# Reading a nanobody interface on a Paenibacillus DUF2642 protein

The starting design was a 120-residue nanobody set against a DUF2642 domain-containing protein from Paenibacillus. Its CDR3 lay along a target strand, while CDR2 and the adjoining framework met a helix. All structures and outcomes described here were computed, and none was measured.

Target sequence: MDNTTSSNTSKQMHYLNQVDLAKALQANNSADVELSIHDIIFAAIHQSKLIRFIVNKGRGVQQSIPGRILDFDPARSLIHVYHVDEKQVYILQLNEIDEFIV

Starting nanobody: EVQLVESGGGVVQPGGSLRLSCAASGFTFSSSYMYWYRQAAGIERELIARINSDSDTIYVDSVKGRFTISRDNSENTMYLQMNSLRAEDTGLYYCAKIALTNPRRGKVIWGQGTLVTVSS

The predicted pose of the binder on its target:
Amino acid sequence: MDNTTSSNTSKQMHYLNQVDLAKALQANNSADVELSIHDIIFAAIHQSKLIRFIVNKGRGVQQSIPGRILDFDPARSLIHVYHVDEKQVYILQLNEIDEFIV
Amino acid sequence: EVQLVESGGGVVQPGGSLRLSCAASGFTFSSSYMYWYRQAAGIERELIARINSDSDTIYVDSVKGRFTISRDNSENTMYLQMNSLRAEDTGLYYCAKIALTNPRRGKVIWGQGTLVTVSS
Repeated sequence: MDNTTSSNTSKQMHYLNQVDLAKALQANNSADVELSIHDIIFAAIHQSKLIRFIVNKGRGVQQSIPGRILDFDPARSLIHVYHVDEKQVYILQLNEIDEFIV
Repeated sequence: EVQLVESGGGVVQPGGSLRLSCAASGFTFSSSYMYWYRQAAGIERELIARINSDSDTIYVDSVKGRFTISRDNSENTMYLQMNSLRAEDTGLYYCAKIALTNPRRGKVIWGQGTLVTVSS
């Protein structure tokens, strides 16, 4: 129940939040080009964009991480996020991220 | 013990150049991702460039085209060549690495910083 329903809802919410993040990144630059998720992540690195990540911890639990993306490993789908308050690096799988809030 | 020691900072006029060095010890340098950060007065430290173990580089937009990060694994040293310097580049420049505390978390290890002043 949780995984199937949450996965479908998270996939739709994740897609919508990627669009919002892409808009925020394109508002800092001319926005005539559609971006893939990989392009969006690299743009966030290059612009040092502050993003609040809502991370799924399973069983309905979420963690909020206000951070900047330091690096992205596309082969492993891992993103390195520097938590601006804790001053620590979180290593997140992309599929753990429910929302990107700008 | 992990140590990162920056050098090469100084006073330079706008349009000038500086080359920063980061001497590293206490870890396997050749397999480590290495970072340059900078901090202007009253501002949080900002990432400016990263070089991975394969020497692939990433730059933030504010320095792209002007700064070049490089590494010499035989000397355990990372470099930052800074060209076309501007007043807004003034600040403390830190080299850094990430030290994992577990597979999902890490902390940033900082050097002492080297001061770059771009004065008009």

Numbering is sequential along each chain and follows no antibody scheme. In CDR3, Arg104 and Gly106 made backbone hydrogen bonds with target Ile91 and Val89, while Ile98, Arg105 and Val108 rested against target Val89, Tyr90 and Tyr82, respectively. Binder Tyr33 and Arg50 met target Asp71, binder Leu47 touched target Leu70, and binder Tyr59 and Asp61 engaged His46 on the target helix.

## CDR2 and CDR3 across the target surface

The first variant combined I58L with R104S and ranked worse than the start. Binder Ile58 had only grazed the target helix and Asp71. Binder Arg104 had formed a salt bridge with target Glu96, though it also sat near the target's positively charged Lys57. The variant could not be placed reliably, so the cost could not be assigned to either replacement.

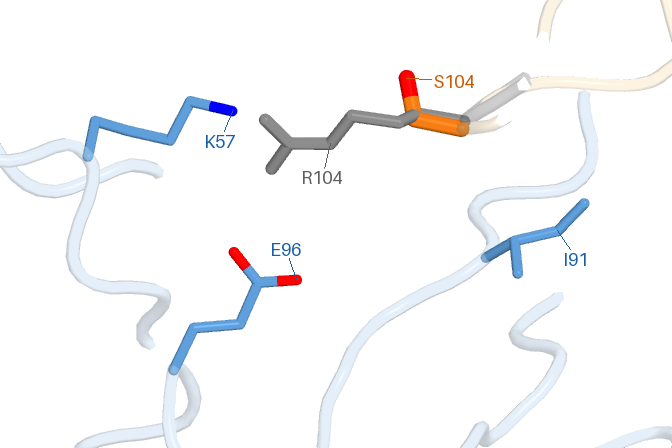
R104S is shown with the old side chain in gray, the new one in orange, and target Lys57, Ile91 and Glu96 in blue. Here and below, any dashes link polar atoms that lie close in one sampled model; some don't hold up in repeat predictions, and the text doesn't count them.

R50H, in CDR2, was predicted to diminish binding. Binder Arg50 had formed a salt bridge with target Asp71. Histidine is shorter and mostly uncharged at neutral pH, so it probably could not maintain that pairing, although its modelled position was uncertain.

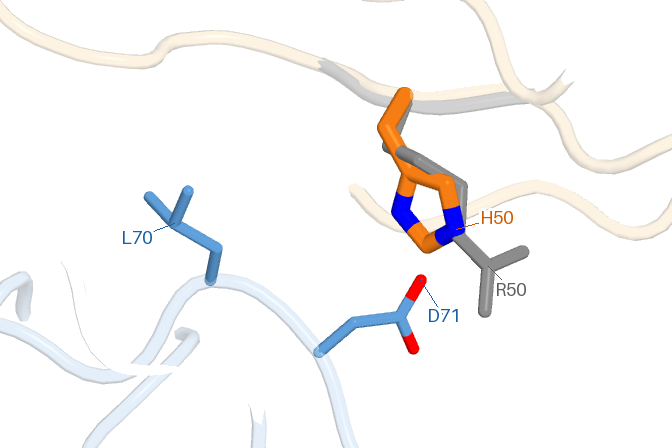
R50H is shown near target Leu70 and Asp71, with the variant laid onto the earlier design's pose.

With V108A in CDR3, computed binding went down. Binder Val108 had leaned on target Tyr82. No dependable structure emerged, but trimming valine to a methyl group plausibly removed useful nonpolar contact with that aromatic residue.

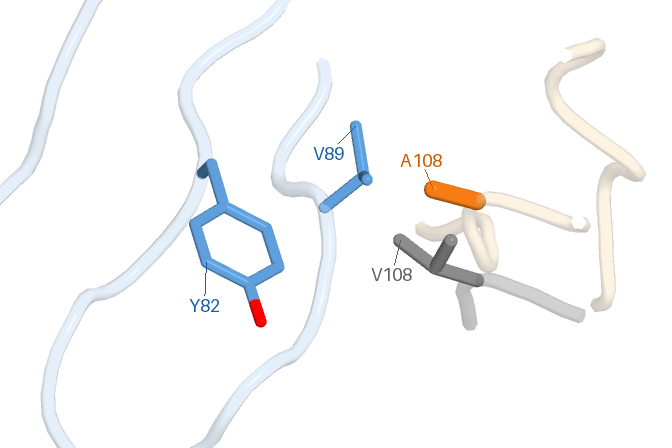
V108A is shown beside target Tyr82 and Val89.

The CDR3 replacement P103Y was predicted to be deleterious. Binder Pro103 had scarcely reached target Ile91, and the variant's placement was unclear, so contacts did not explain the result. Proline restricts the backbone and may have helped shape the loop.

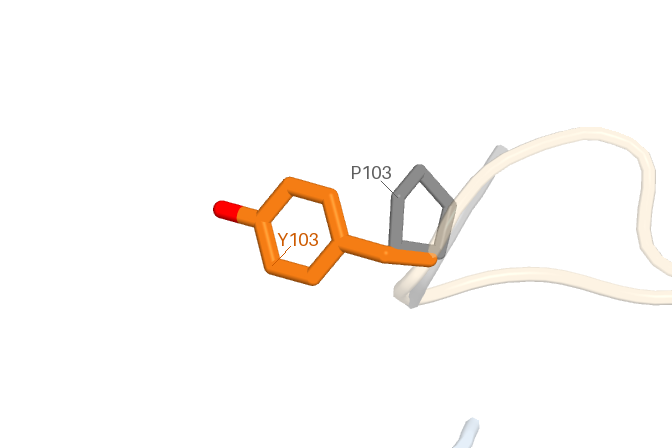
P103Y is shown with no target residue close enough to be drawn.

Pairing I58N with R104I ranked far worse. It put a polar amide where binder Ile58 had skimmed the target helix and removed the charge that had paired with target Glu96. Either could have mattered, and there was no trustworthy model to inspect. The start remained the working design.

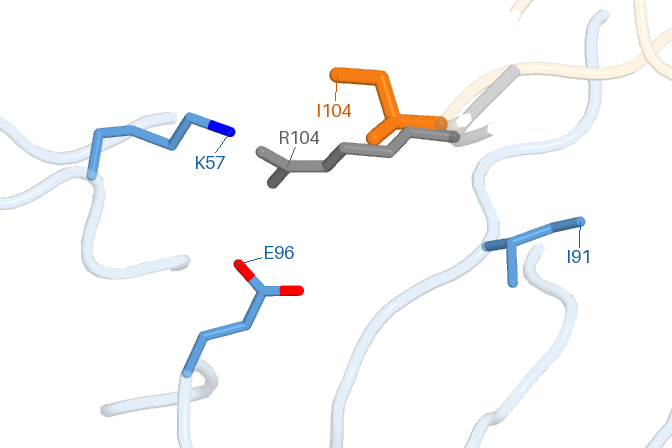
R104I is shown with target Lys57, Ile91 and Glu96.

Y59F, in CDR2, was predicted to be neutral and was not kept. Binder Phe59 made the same backbone hydrogen bond to target His46 as tyrosine had. A bond made by the main chain does not need the side-chain hydroxyl, which likely explains the tolerance.

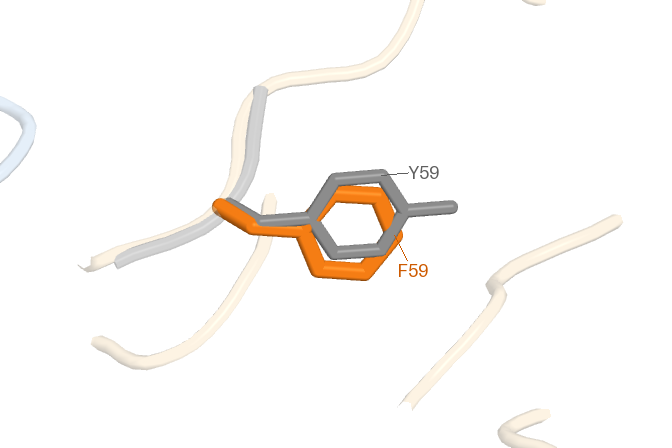
Y59F is shown with no target residue near enough to appear.

V108L ranked far better and became the working design. Binder Leu108 kept the contact with target Tyr82, and binder Tyr35 newly settled against target Asp71. Leucine reaches farther than valine and may have filled this nonpolar patch more snugly, a reading consistent with the loss seen for alanine.

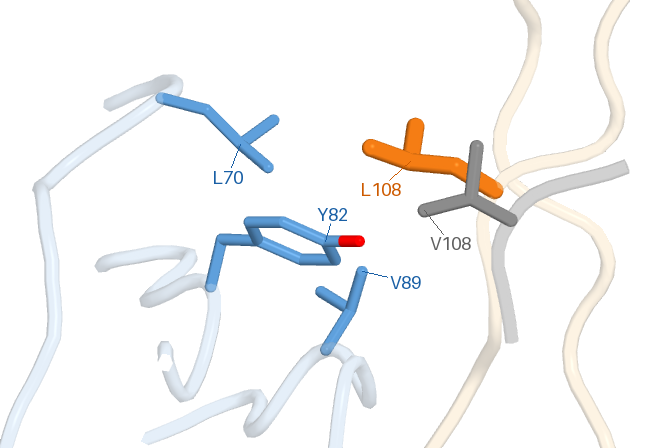
V108L is shown among target Leu70, Tyr82 and Val89.

On that background, R50W was predicted to be strongly deleterious. Binder Arg50 had both lain against target Asp71 and paired with its charge, whereas tryptophan is bulky and neutral. The variant had no reliable docked structure, but together with R50H it suggested that this site favored a long, positive side chain.

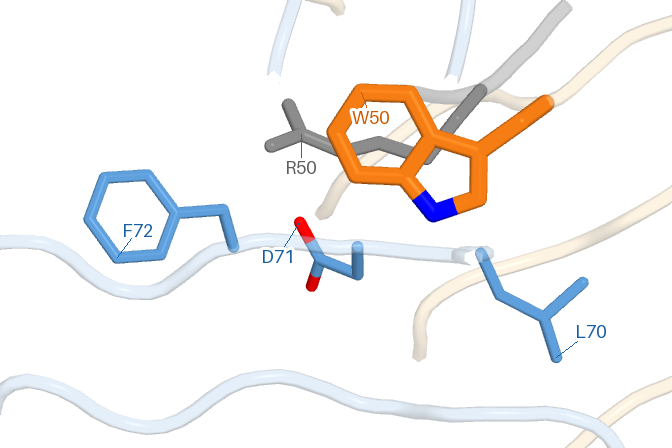
R50W is shown with target Leu70, Asp71 and Phe72.

## CDR3 along the target strand, and CDR2 at the helix

The charge reversal K107E left computed binding about the same and was not carried forward. Lysine and glutamate alike only brushed target Val89, so this binder side chain seemed to contribute little to the interface.

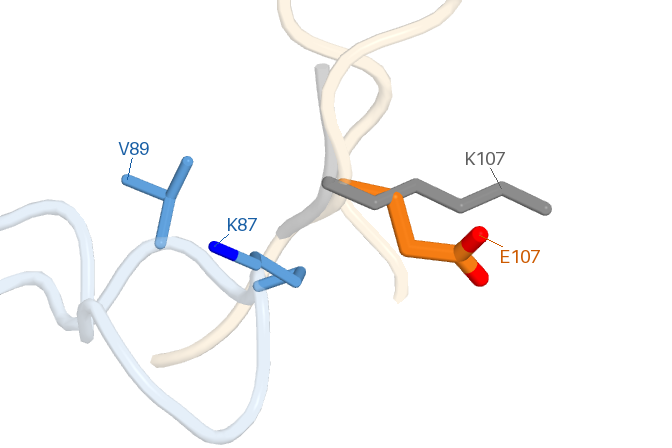
K107E is shown near target Lys87 and Val89.

Together, R104W and R105L were predicted to boost binding, and both entered the working design. Binder Trp104 kept the backbone pairing with target Ile91 but gave up arginine's additional hydrogen bond there and its salt bridge to target Glu96. At binder position 105, hydrogen bonds to target Gln88 and Tyr90 gave way to leucine packing against both. Nonpolar contact may have outweighed the lost polar bonds, which often earn little when water competes for them, but this variant alone could not divide the credit.

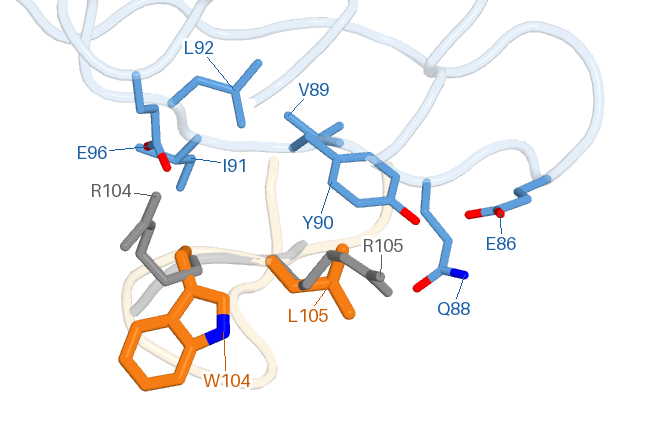
R104W and R105L are shown along target Gln88, Val89, Tyr90 and Ile91, with Glu96 also drawn.

Computed binding fell sharply when I58A was combined with G106A. Binder Ile58 had by then nestled against target Phe42 and Ile45, whereas Ala58 only skimmed target Ile45 and His46. Binder Ala106 retained the backbone bond to target Val89. Binder Leu108 gained contact with target Leu70, but binder Tyr35, Leu47 and Asp61 each lost an interaction. Poorer coverage of the helix, an added methyl group beside the strand, or both could have shifted the nanobody.

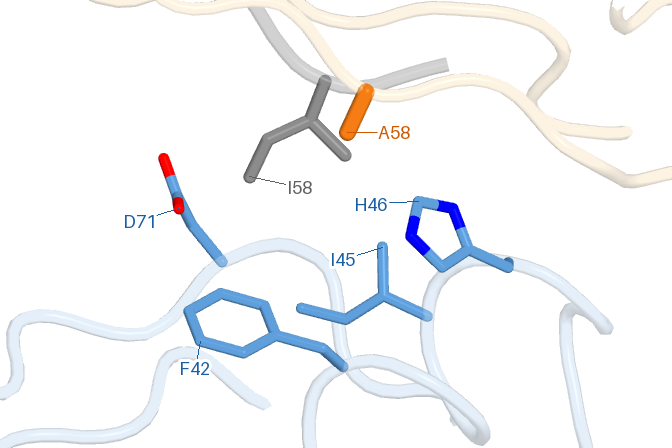
I58A is shown with target Phe42, Ile45, His46 and Asp71.

L105R, which restored the original arginine while keeping binder Trp104, ranked worse. Arginine still lay against target Tyr90 but hydrogen-bonded to target Gln88 in place of packing there, and binder Tyr35 lost touch with target Leu70. This isolated position 105: beside Trp104, leucine was preferred, perhaps because it can be buried without stripping water from a charge.

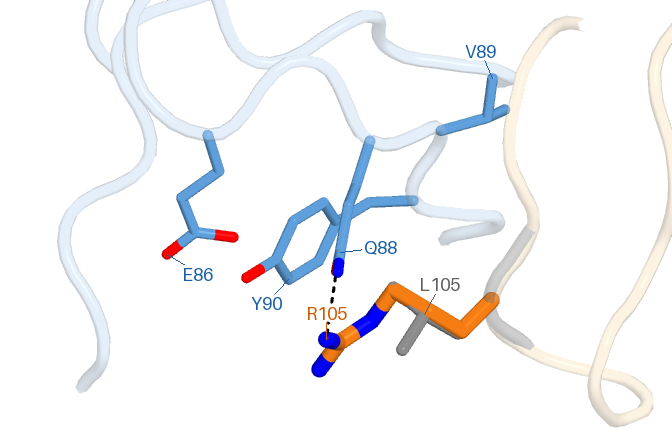
L105R is shown beside target Glu86, Gln88, Val89 and Tyr90.

The L105Y variant was predicted to bind far worse. Tyrosine contacted target Gln88 and Tyr90 just as leucine had, so the local partners did not explain the drop. Farther away, binder Tyr35 lost its hydrogen bond to target Asp71, while binder Val60 and Leu108 gained contacts with target His46 and Leu70. The larger ring may have altered how the nanobody sat. Leu105 stayed in the working design.

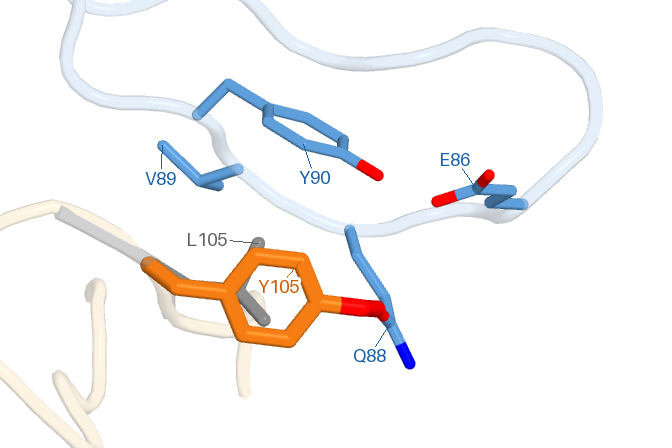
L105Y is shown beside target Glu86, Gln88, Val89 and Tyr90.

## Around target Leu70, Asp71 and Tyr82

A variant carrying Y35E and L108Y ranked far worse. Binder Tyr35 had touched target Leu70 and hydrogen-bonded to target Asp71, while binder Leu108 had rested on target Tyr82 and Val89. The new complex could not be modelled with confidence. Glutamate might have repelled Asp71, and tyrosine might have crowded the leucine's site, but neither replacement was tested alone.

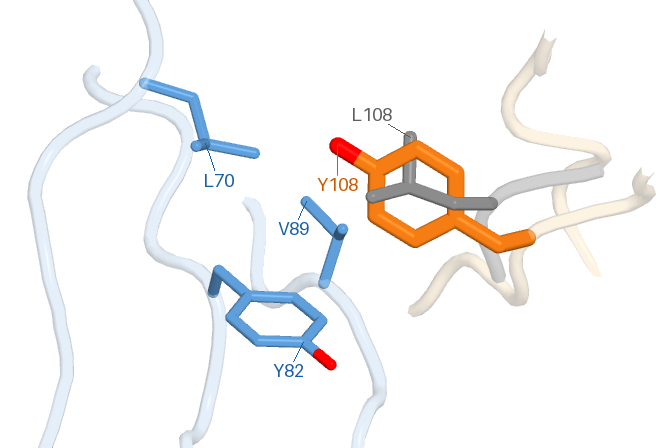
L108Y is shown with target Leu70, Tyr82 and Val89.

L108I was predicted to diminish binding. Isoleucine still met target Tyr82 and Val89, but binder Tyr35 lost its contact with target Leu70. Because the two side chains are isomers, shape was the likely cause. Isoleucine, like valine, branches next to the backbone, whereas leucine branches one carbon farther out.

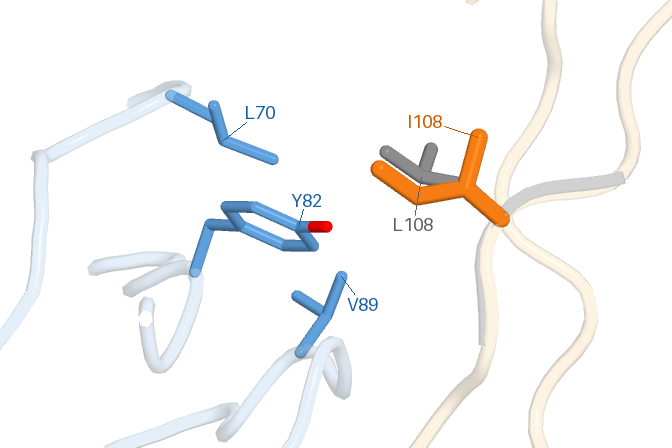
L108I is shown with target Leu70, Tyr82 and Val89.

With Y33T in CDR1, computed binding went up, and the replacement was kept. Binder Tyr33 had pressed against target Asp71, which threonine hardly reached, and binder Leu108 gained contact with target Leu70. Removing the ring may have let neighboring residues settle better. The new Leu70 contact was not a sufficient explanation, since it had also appeared in variants that ranked far worse.

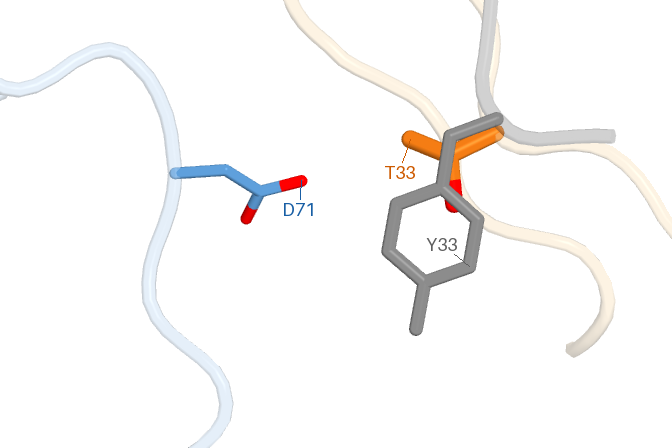
Y33T is shown next to target Asp71.

## The interface as a whole

The best design overall carried Y33T, R104W, R105L and V108L. It ranked far better than the start, and its interface was predicted with confidence.

Final nanobody: EVQLVESGGGVVQPGGSLRLSCAASGFTFSSSTMYWYRQAAGIERELIARINSDSDTIYVDSVKGRFTISRDNSENTMYLQMNSLRAEDTGLYYCAKIALTNPWLGKLIWGQGTLVTVSS

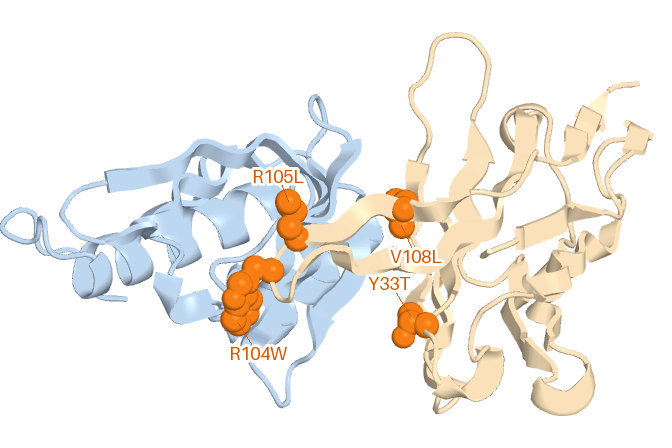
The final complex is shown with the target in pale blue, the binder in pale orange, and side chains that differ from the start as orange spheres.

The predictions favored a CDR3 whose backbone paired with the target strand at binder positions 104 and 106, surrounded by nonpolar side chains. Leucine was the best residue tried at binder position 108, over target Leu70, Tyr82 and Val89, and at 105, over target Gln88 and Tyr90. Binder Trp104 and Leu100 covered target Ile91, and binder Ile98 met target Leu70, His80 and Val89, though their separate contributions were not established.

Around target Asp71, the favored arrangement was polar, with a salt bridge from binder Arg50, a hydrogen bond from binder Tyr35 and a small threonine at binder position 33. In the same model, binder Ile58 covered Phe42 and Ile45 on the target helix, and binder Glu44 paired with target Lys87.

On the binder, the predictions argued against histidine or tryptophan at 50, tyrosine at 103, arginine or tyrosine at 105, and small or beta-branched residues at 108. Replacements of Tyr35, Ile58 and Gly106 were tried only in pairs that ranked worse, so the case for preserving each was less direct.